Side-chain edits in a minibinder against the toxin HicA

How can a helical binder cover a surface that is partly greasy and partly polar? The target, the toxin HicA from Campylobacterales, posed this problem by placing a strand, with backbone groups available for hydrogen bonding, beside a helix bearing aliphatic and aromatic side chains. Charged residues lay in the loops around them. Burying nonpolar surface generally pays, but a polar group stripped of its water needs a new partner.

The target sequence was: MASKDKLLKRIQNNPKAVSFADLQKLLEYNGFVLDRVKGSHHTFYKGDITFTIPYRKPVKEIYVKIALKFIQGDNQ

The series of variants began from this 90-residue minibinder: MSEPTREAVSALKVLARRVKDKPLLKLQVENLISLLENADDRESAEVVASQLEMPRVKRFLKKAISEAGVPGELEKYEAIFDRFIEEVNQ

Predicted starting complex, target first:
Amino acid sequence: MASKDKLLKRIQNNPKAVSFADLQKLLEYNGFVLDRVKGSHHTFYKGDITFTIPYRKPVKEIYVKIALKFIQGDNQ
Amino acid sequence: MSEPTREAVSALKVLARRVKDKPLLKLQVENLISLLENADDRESAEVVASQLEMPRVKRFLKKAISEAGVPGELEKYEAIFDRFIEEVNQ
């Protein structure tokens, strides 16, 4: 199992305890690029899609779930 | 929630229906709605406001608004989003 698959499963299993570094790795494994940082706001993009995640220890769960939705493409 | 925030949510919901043929863009709009409705805090409002100010977000929203061909609608939605952004930034 590739390391990105293990990271994804770990984050899916516990979205309330995700470090920003791990979430950034997951996004980058899935083709997102860190575009800019302004204060705590870290803005990622892929193609036409962009979204901003505030840095926190741990990352607020709603933003982890948003990232997972983009990565899985689950919009249904 | 404040009236400017309610208007912004209502506008975003309309726009989410208009971009249904672009699933990831629709998801992006729906996530903005969820941040305003479900997180309902200043940090999340600031994230939404900053995203609405981004050129690539403005570009796809402007395209979605303009494709309906409704006169005056671009100015209407821009004013709604500007009022929300001003409230957040005060």
């Amino acid at each position: 199992m590739a390391s990105k698959d293990k990271l994804l499963k770990r984050i899916q299993n516990n979205p309330k305890a995700v470090s920003f570094a791990d979430l950034q790795k997951l996004l980058e494994y899935n083709g997102f690029v860190l575009d800019r940082v302004k204060g705590s706001h870290h803005t990622f993009y892929k193609g036409d899609i962009t979204f901003t995640i505030p840095y926190r220890k741990p990352v607020k769960e709603i933003y982890v779930k948003i990232a997972l939705k983009f990565i899985q493409g689950d919009n249904q | 929630m404040s009236e400017p925030t309610r208007e912004a949510v209502s506008a975003l919901k309309v726009l989410a229906r208009r971009v249904k043929d672009k699933p990831l863009l629709k998801l992006q709009v729906e996530n903005l709605i969820s941040l305003l409705e479900n997180a309902d805090d200043r940090e999340s409002a600031e994230v939404v406001a900053s995203q609405l100010e981004m050129p690539r977000v403005k570009r796809f929203l402007k395209k979605a608004i303009s494709e309906a061909g409704v006169p005056g609608e671009l100015e209407k939605y821009e004013a709604i989003f500007d009022r929300f952004i001003e409230e957040v930034n005060q």

All structures and binding outcomes described here were predicted by computer, and none was measured.

In the starting design, the binder's second helix lay against the target's helix and reached across to the strand. Its third helix covered more of the strand, and its fourth touched the margin. Each trial was made on the best design so far and compared with it.

Trial 1 made the edits N31L/E46R. Binder N31, in the second helix, rested against target I66, while E46, in the third, only grazed target H41. The result was a predicted loss. L31 reached both I66 and F70, and R46 stayed marginal, but binder L27, Q28 and Q51 lost their packing against target K69, F70 and F51, respectively. Leucine may have crowded its neighbors, although the two edits were not tested apart.

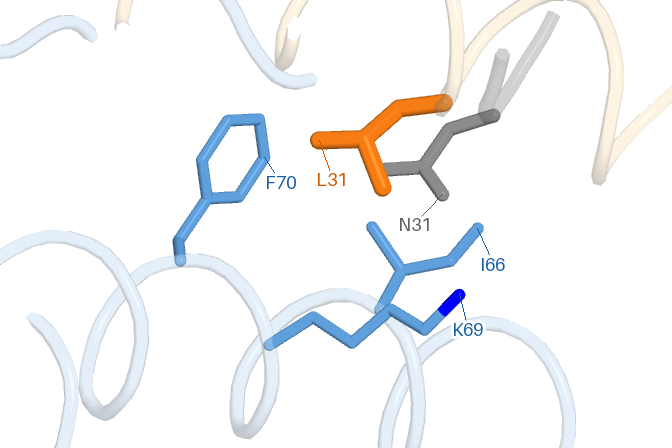
N31L is shown near target I66, K69 and F70, with the old side chain gray, the new one orange and the target's residues blue. Throughout, dashed lines are the polar contacts of just the one model drawn; the text goes by what most predictions agree on, which may be fewer bonds.

Trial 2 was Q28D. Binder Q28 extended from the second helix to hydrogen-bond with the backbone of target T50, and it lay against T50 and F70. The edit was computed to be strongly unfavorable. No reliable arrangement of the complex emerged, so there were no new contacts to read. Aspartate is shorter, cannot donate a side-chain hydrogen bond and would bring negative charge near target D48, any of which might have mattered.

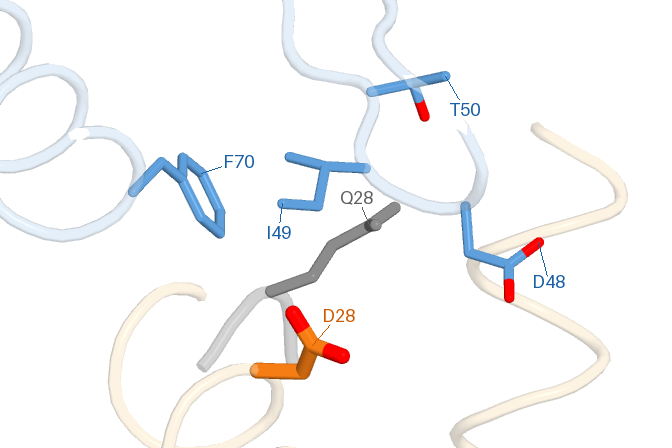
Q28D is shown with target D48, I49, T50 and F70.

Trial 3, L27M, changed a second-helix leucine that leaned on target K69 and F70. The prediction hardly moved, and leucine stayed. Methionine touched the same residues, suggesting that either nonpolar chain could cover this patch.

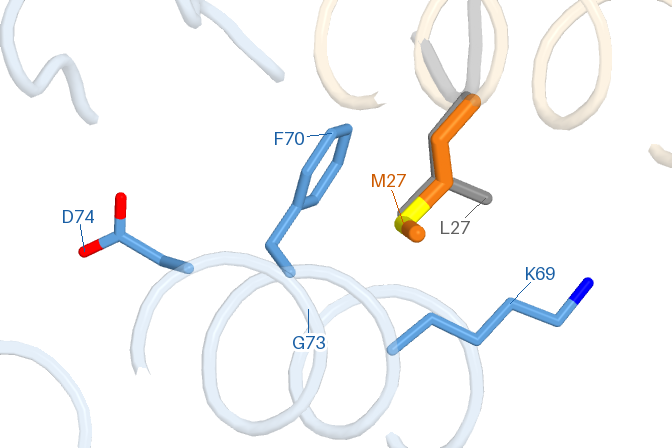
L27M is shown with target K69, F70, G73 and D74.

Trial 4, Q28G, removed the side chain that linked the binder to the backbone of target T50 and to F70. A predicted loss followed. Glycine scarcely reached F70. Some packing appeared elsewhere, but binder L24 left target I49, L35 left I62, and S44 lost its hydrogen bond to Y63. In this design, the glutamine seemed to help hold the binder in position.

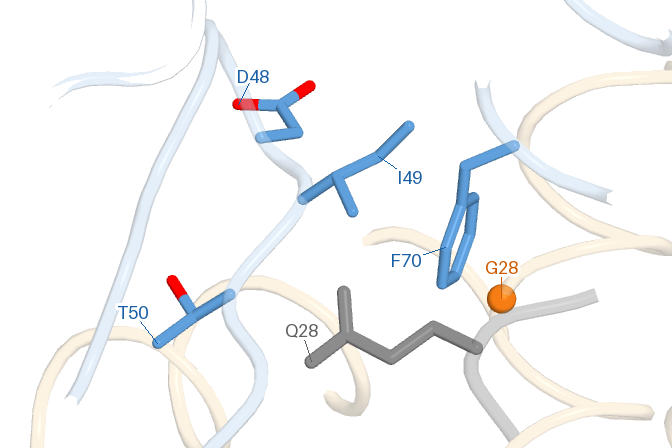
Q28G is shown with target D48, I49, T50 and F70.

Trial 5 was V47L. Binder V47, in the third helix, sat among target H41, T52, P54 and Y63. Adding one carbon brought a large predicted loss. Leucine touched the same residues, and binder Q28 even gained a hydrogen bond to T50, so the contacts alone did not explain it. Perhaps the space suited a compact, beta-branched side chain better than a longer one.

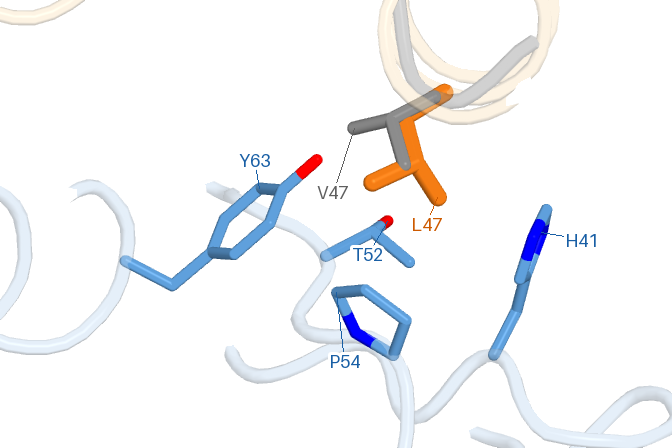
V47L is shown among target H41, T52, P54 and Y63.

Trial 6, Q51W, lay one turn further along that helix. Binder Q51 hydrogen-bonded to the backbone of target T50 and T52 and pressed against F51 and T52. This edit was computed to be highly unfavorable. Tryptophan merely brushed T50, and the salt bridge from binder E43 to target R56 disappeared. The rigid ring probably could not settle against the strand, leaving nothing in exchange for the glutamine's interactions.

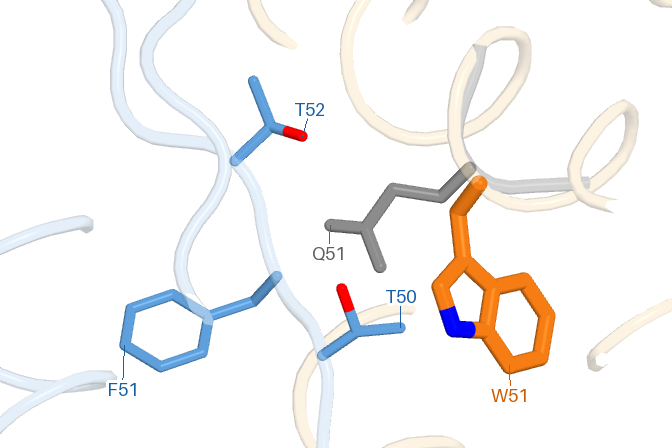
Q51W is shown with target T50, F51 and T52.

Trial 7 combined E43Q/V57T. Binder E43, early in the third helix, touched target P54 and formed the salt bridge with R56, while V57, in the fourth helix, skimmed target T50. Together the edits gave a predicted loss. Q43 kept P54 but had no salt bridge, and T57 remained peripheral. Binder Q28 moved its hydrogen bond from the backbone of T50 to that of D48, and S44 lost its bond to Y63. The missing charge was a plausible cause, though V57T could have contributed.

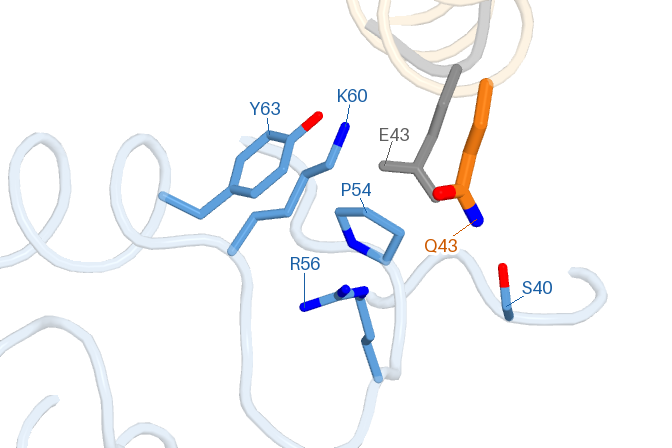
E43Q is shown with target S40, P54, R56, K60 and Y63.

Trial 8, E43F, changed only that glutamate, the partner of target P54 and R56. The predicted loss was large. Phenylalanine kept neither contact and made only a glancing one with Y63. Read beside the previous trial, this suggested that a site flanked by target R56 and K60 preferred a carboxylate to a neutral amide or an aromatic ring.

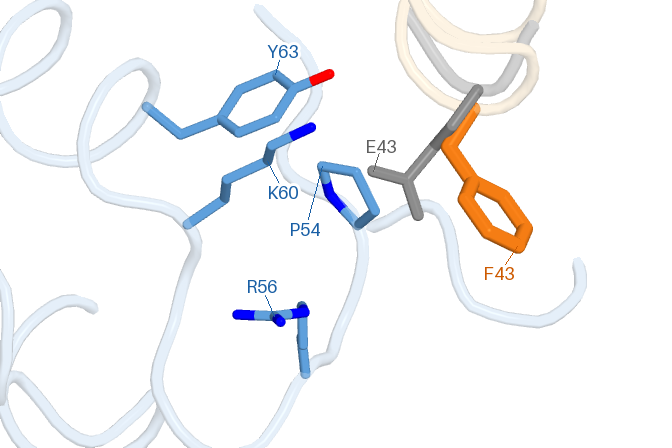
E43F is shown with target P54, R56, K60 and Y63.

Trial 9 made L24T/Q51M, still on the starting design. Binder L24, in the second helix, rested on target I49, and Q51 held the strand backbone at T50 and T52. The pair was computed to be favorable and became the best design so far. T24 still touched I49, and M51 lay against F51 and T52 without the hydrogen bonds. Binder Q28 added a bond to the backbone of D48, and N31 reached F70. Methionine, slender and flexible where tryptophan is not, may have fitted the glutamine's space without the cost of burying an amide. Neither edit could be credited alone.

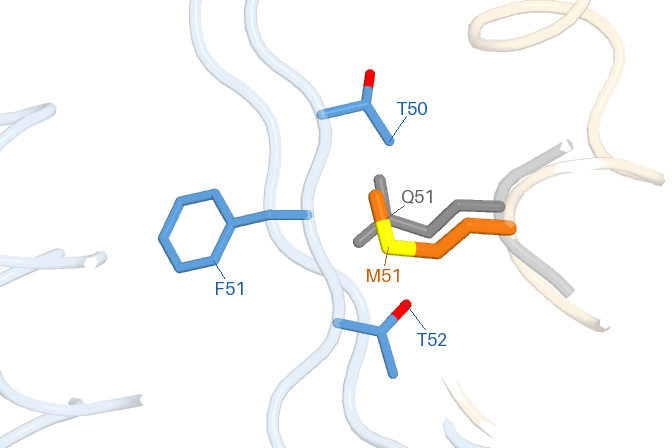
Q51M is shown with target T50, F51 and T52.

Trial 10 added S44V to that design, replacing a third-helix serine that hydrogen-bonded to target Y63. It produced a predicted gain and was carried forward. Valine met target I62, while binder E43 took over the hydrogen bond to Y63 and settled against K60. Binder N38 replaced L35 on I62, and Q28 gave up its bond to D48. A small nonpolar group probably suited the neighborhood of I62, particularly since the tyrosine found another partner.

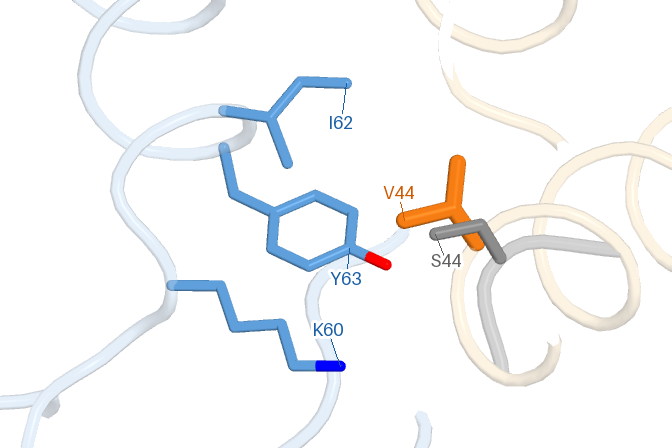
S44V is shown with target K60, I62 and Y63.

Trial 11 applied Q28G to the design carrying L24T/S44V/Q51M, in which Q28 still bonded to the backbone of target T50. The computed outcome was essentially neutral, and glutamine was retained. Glycine made only faint contact with I49 and F70, but the rest of the interface held, unlike in trial 4. The intervening edits had apparently made the binder less dependent on this hydrogen bond.

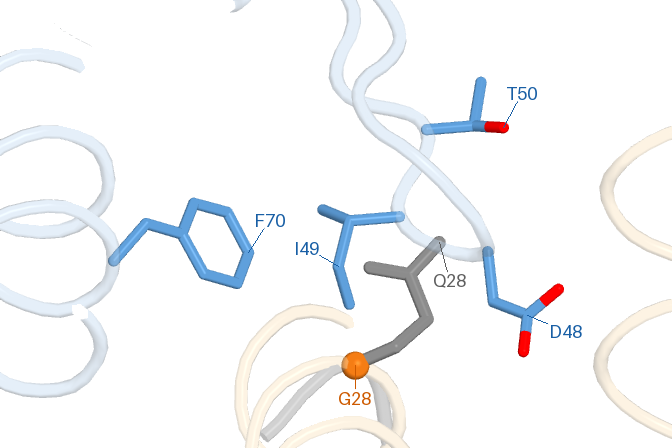
Q28G is shown beside target D48, I49, T50 and F70.

Trial 12 was E30I/N31Q, both in the second helix. Binder E30 had no consistent contact with the target, while N31 lay against I66 and F70. There was no appreciable predicted change, so neither edit was kept. I30 stayed clear of the target. Q31 preserved the packing and bonded to the backbone of T50, and Q28 gained a bond to that of D48, while binder F60 lost contact with D48. The added hydrogen bonds may only have repaid the cost of removing water from those groups.

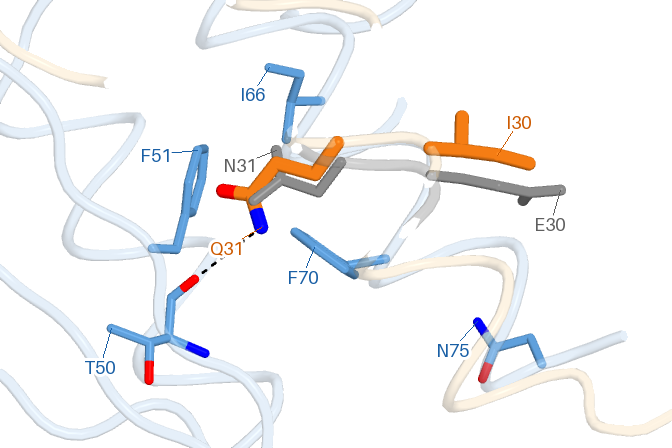
E30I/N31Q is shown with target T50, F51, I66, F70 and N75.

Trial 13, T24V, exchanged a hydroxyl for a methyl on a threonine that by then only grazed target I49. The design was computed to be about as good as before, and threonine remained. Valine sat more fully against I49, so closer packing at this edge appeared to be worth little.

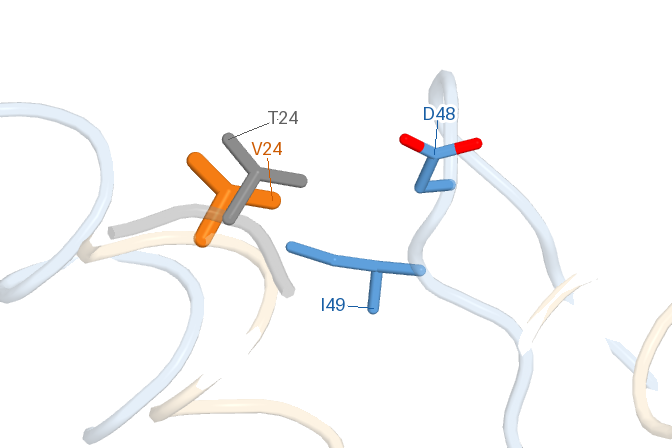
T24V is shown with target D48 and I49.

Trial 14, N31A, shortened the binder asparagine that touched target I66 and F70. This was a predicted gain, and the variant became the best design so far. Alanine kept only F70, while binder V44 lost its contact with I62 and F60 its contact with D48, so the contacts did not account for the gain. Alanine favors helices and has no amide to bury, and its size may have let the two proteins sit together more easily. That would agree with the lack of benefit from the pairs containing leucine or glutamine here.

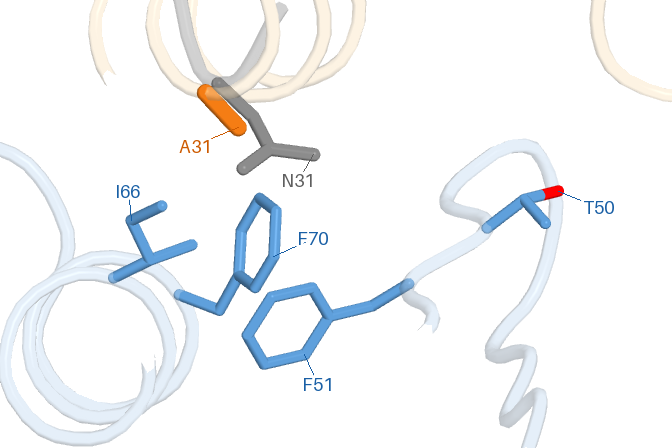
N31A is shown with target T50, F51, I66 and F70.

Trial 15 made E30Q on the alanine-bearing design, neutralizing a binder glutamate with no lasting partner on the target. The prediction stayed level, and the edit was set aside. Glutamine found no partner either, as would be expected of a position outside the interface.

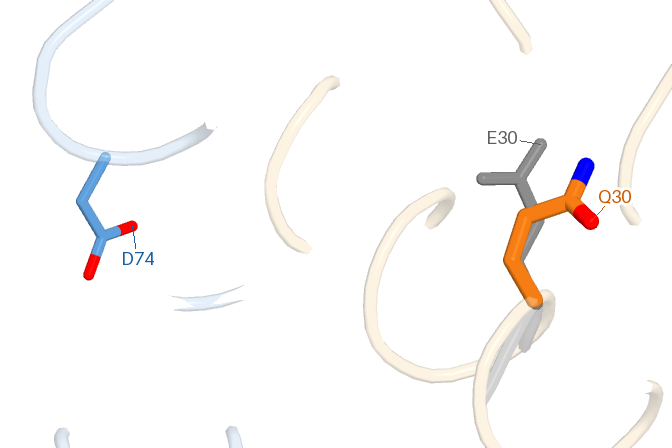
E30Q is shown with target D74.

Trial 16 paired Q28G/D40E. Binder Q28 still held the backbone of target T50, and D40, in a binder loop, made no regular contact. The pair was computed to be neither favorable nor unfavorable and was not adopted. Glycine lightly touched I49 and F70, E40 remained free of the target, and binder F60 returned to D48. Once again, the glutamine seemed dispensable in the edited interface.

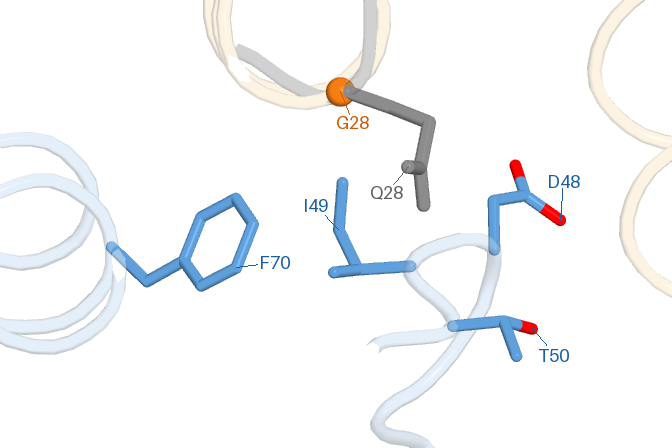
Q28G is shown near target D48, I49, T50 and F70.

The best design overall came from trial 14 and carried L24T/N31A/S44V/Q51M. It showed a large predicted gain over the start, and its interface was modelled with confidence.

Its sequence was: MSEPTREAVSALKVLARRVKDKPTLKLQVEALISLLENADDREVAEVVASMLEMPRVKRFLKKAISEAGVPGELEKYEAIFDRFIEEVNQ

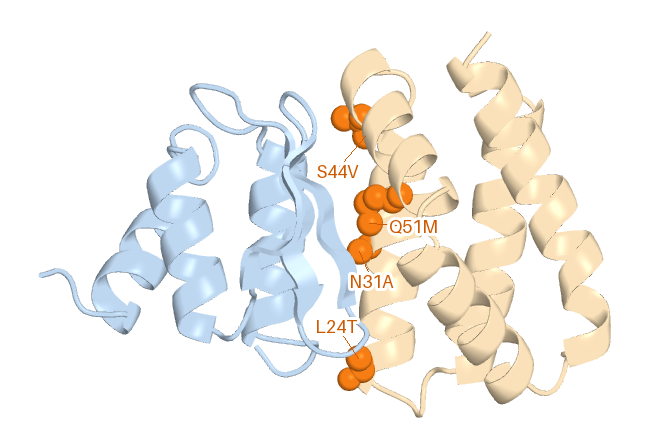
The whole final complex is shown with the target pale blue, the binder pale orange and the side chains that differ from the start as orange spheres.

What, then, did this target want from a binder? Along the binder's third helix, the predictions favored a compact valine at 47, among target H41, T52, P54 and Y63, and a glutamate at 43, which ended up paired with target K60 and hydrogen-bonded to Y63. They preferred valine to serine at 44 and, together with threonine at 24, a flexible methionine at 51 against target T52. On the second helix they favored alanine at 31 and accepted leucine or methionine at 27, both positions facing target F70. Glutamine at 28 bonded to the strand backbone, which mattered in the starting design but little later on. Binder L35 on target Y63 and I66, and salt bridges from binder D41 to K60 and K63 to D48, also belonged to the modelled interface but were never varied.

The predictions ran most strongly against aspartate at 28, phenylalanine at 43, leucine at 47 and tryptophan at 51, and seemed indifferent at position 30. Overall, they favored modestly sized nonpolar side chains in the center and complementary charge at the rim, and they did not reward extra bulk or extra hydrogen bonds for their own sake.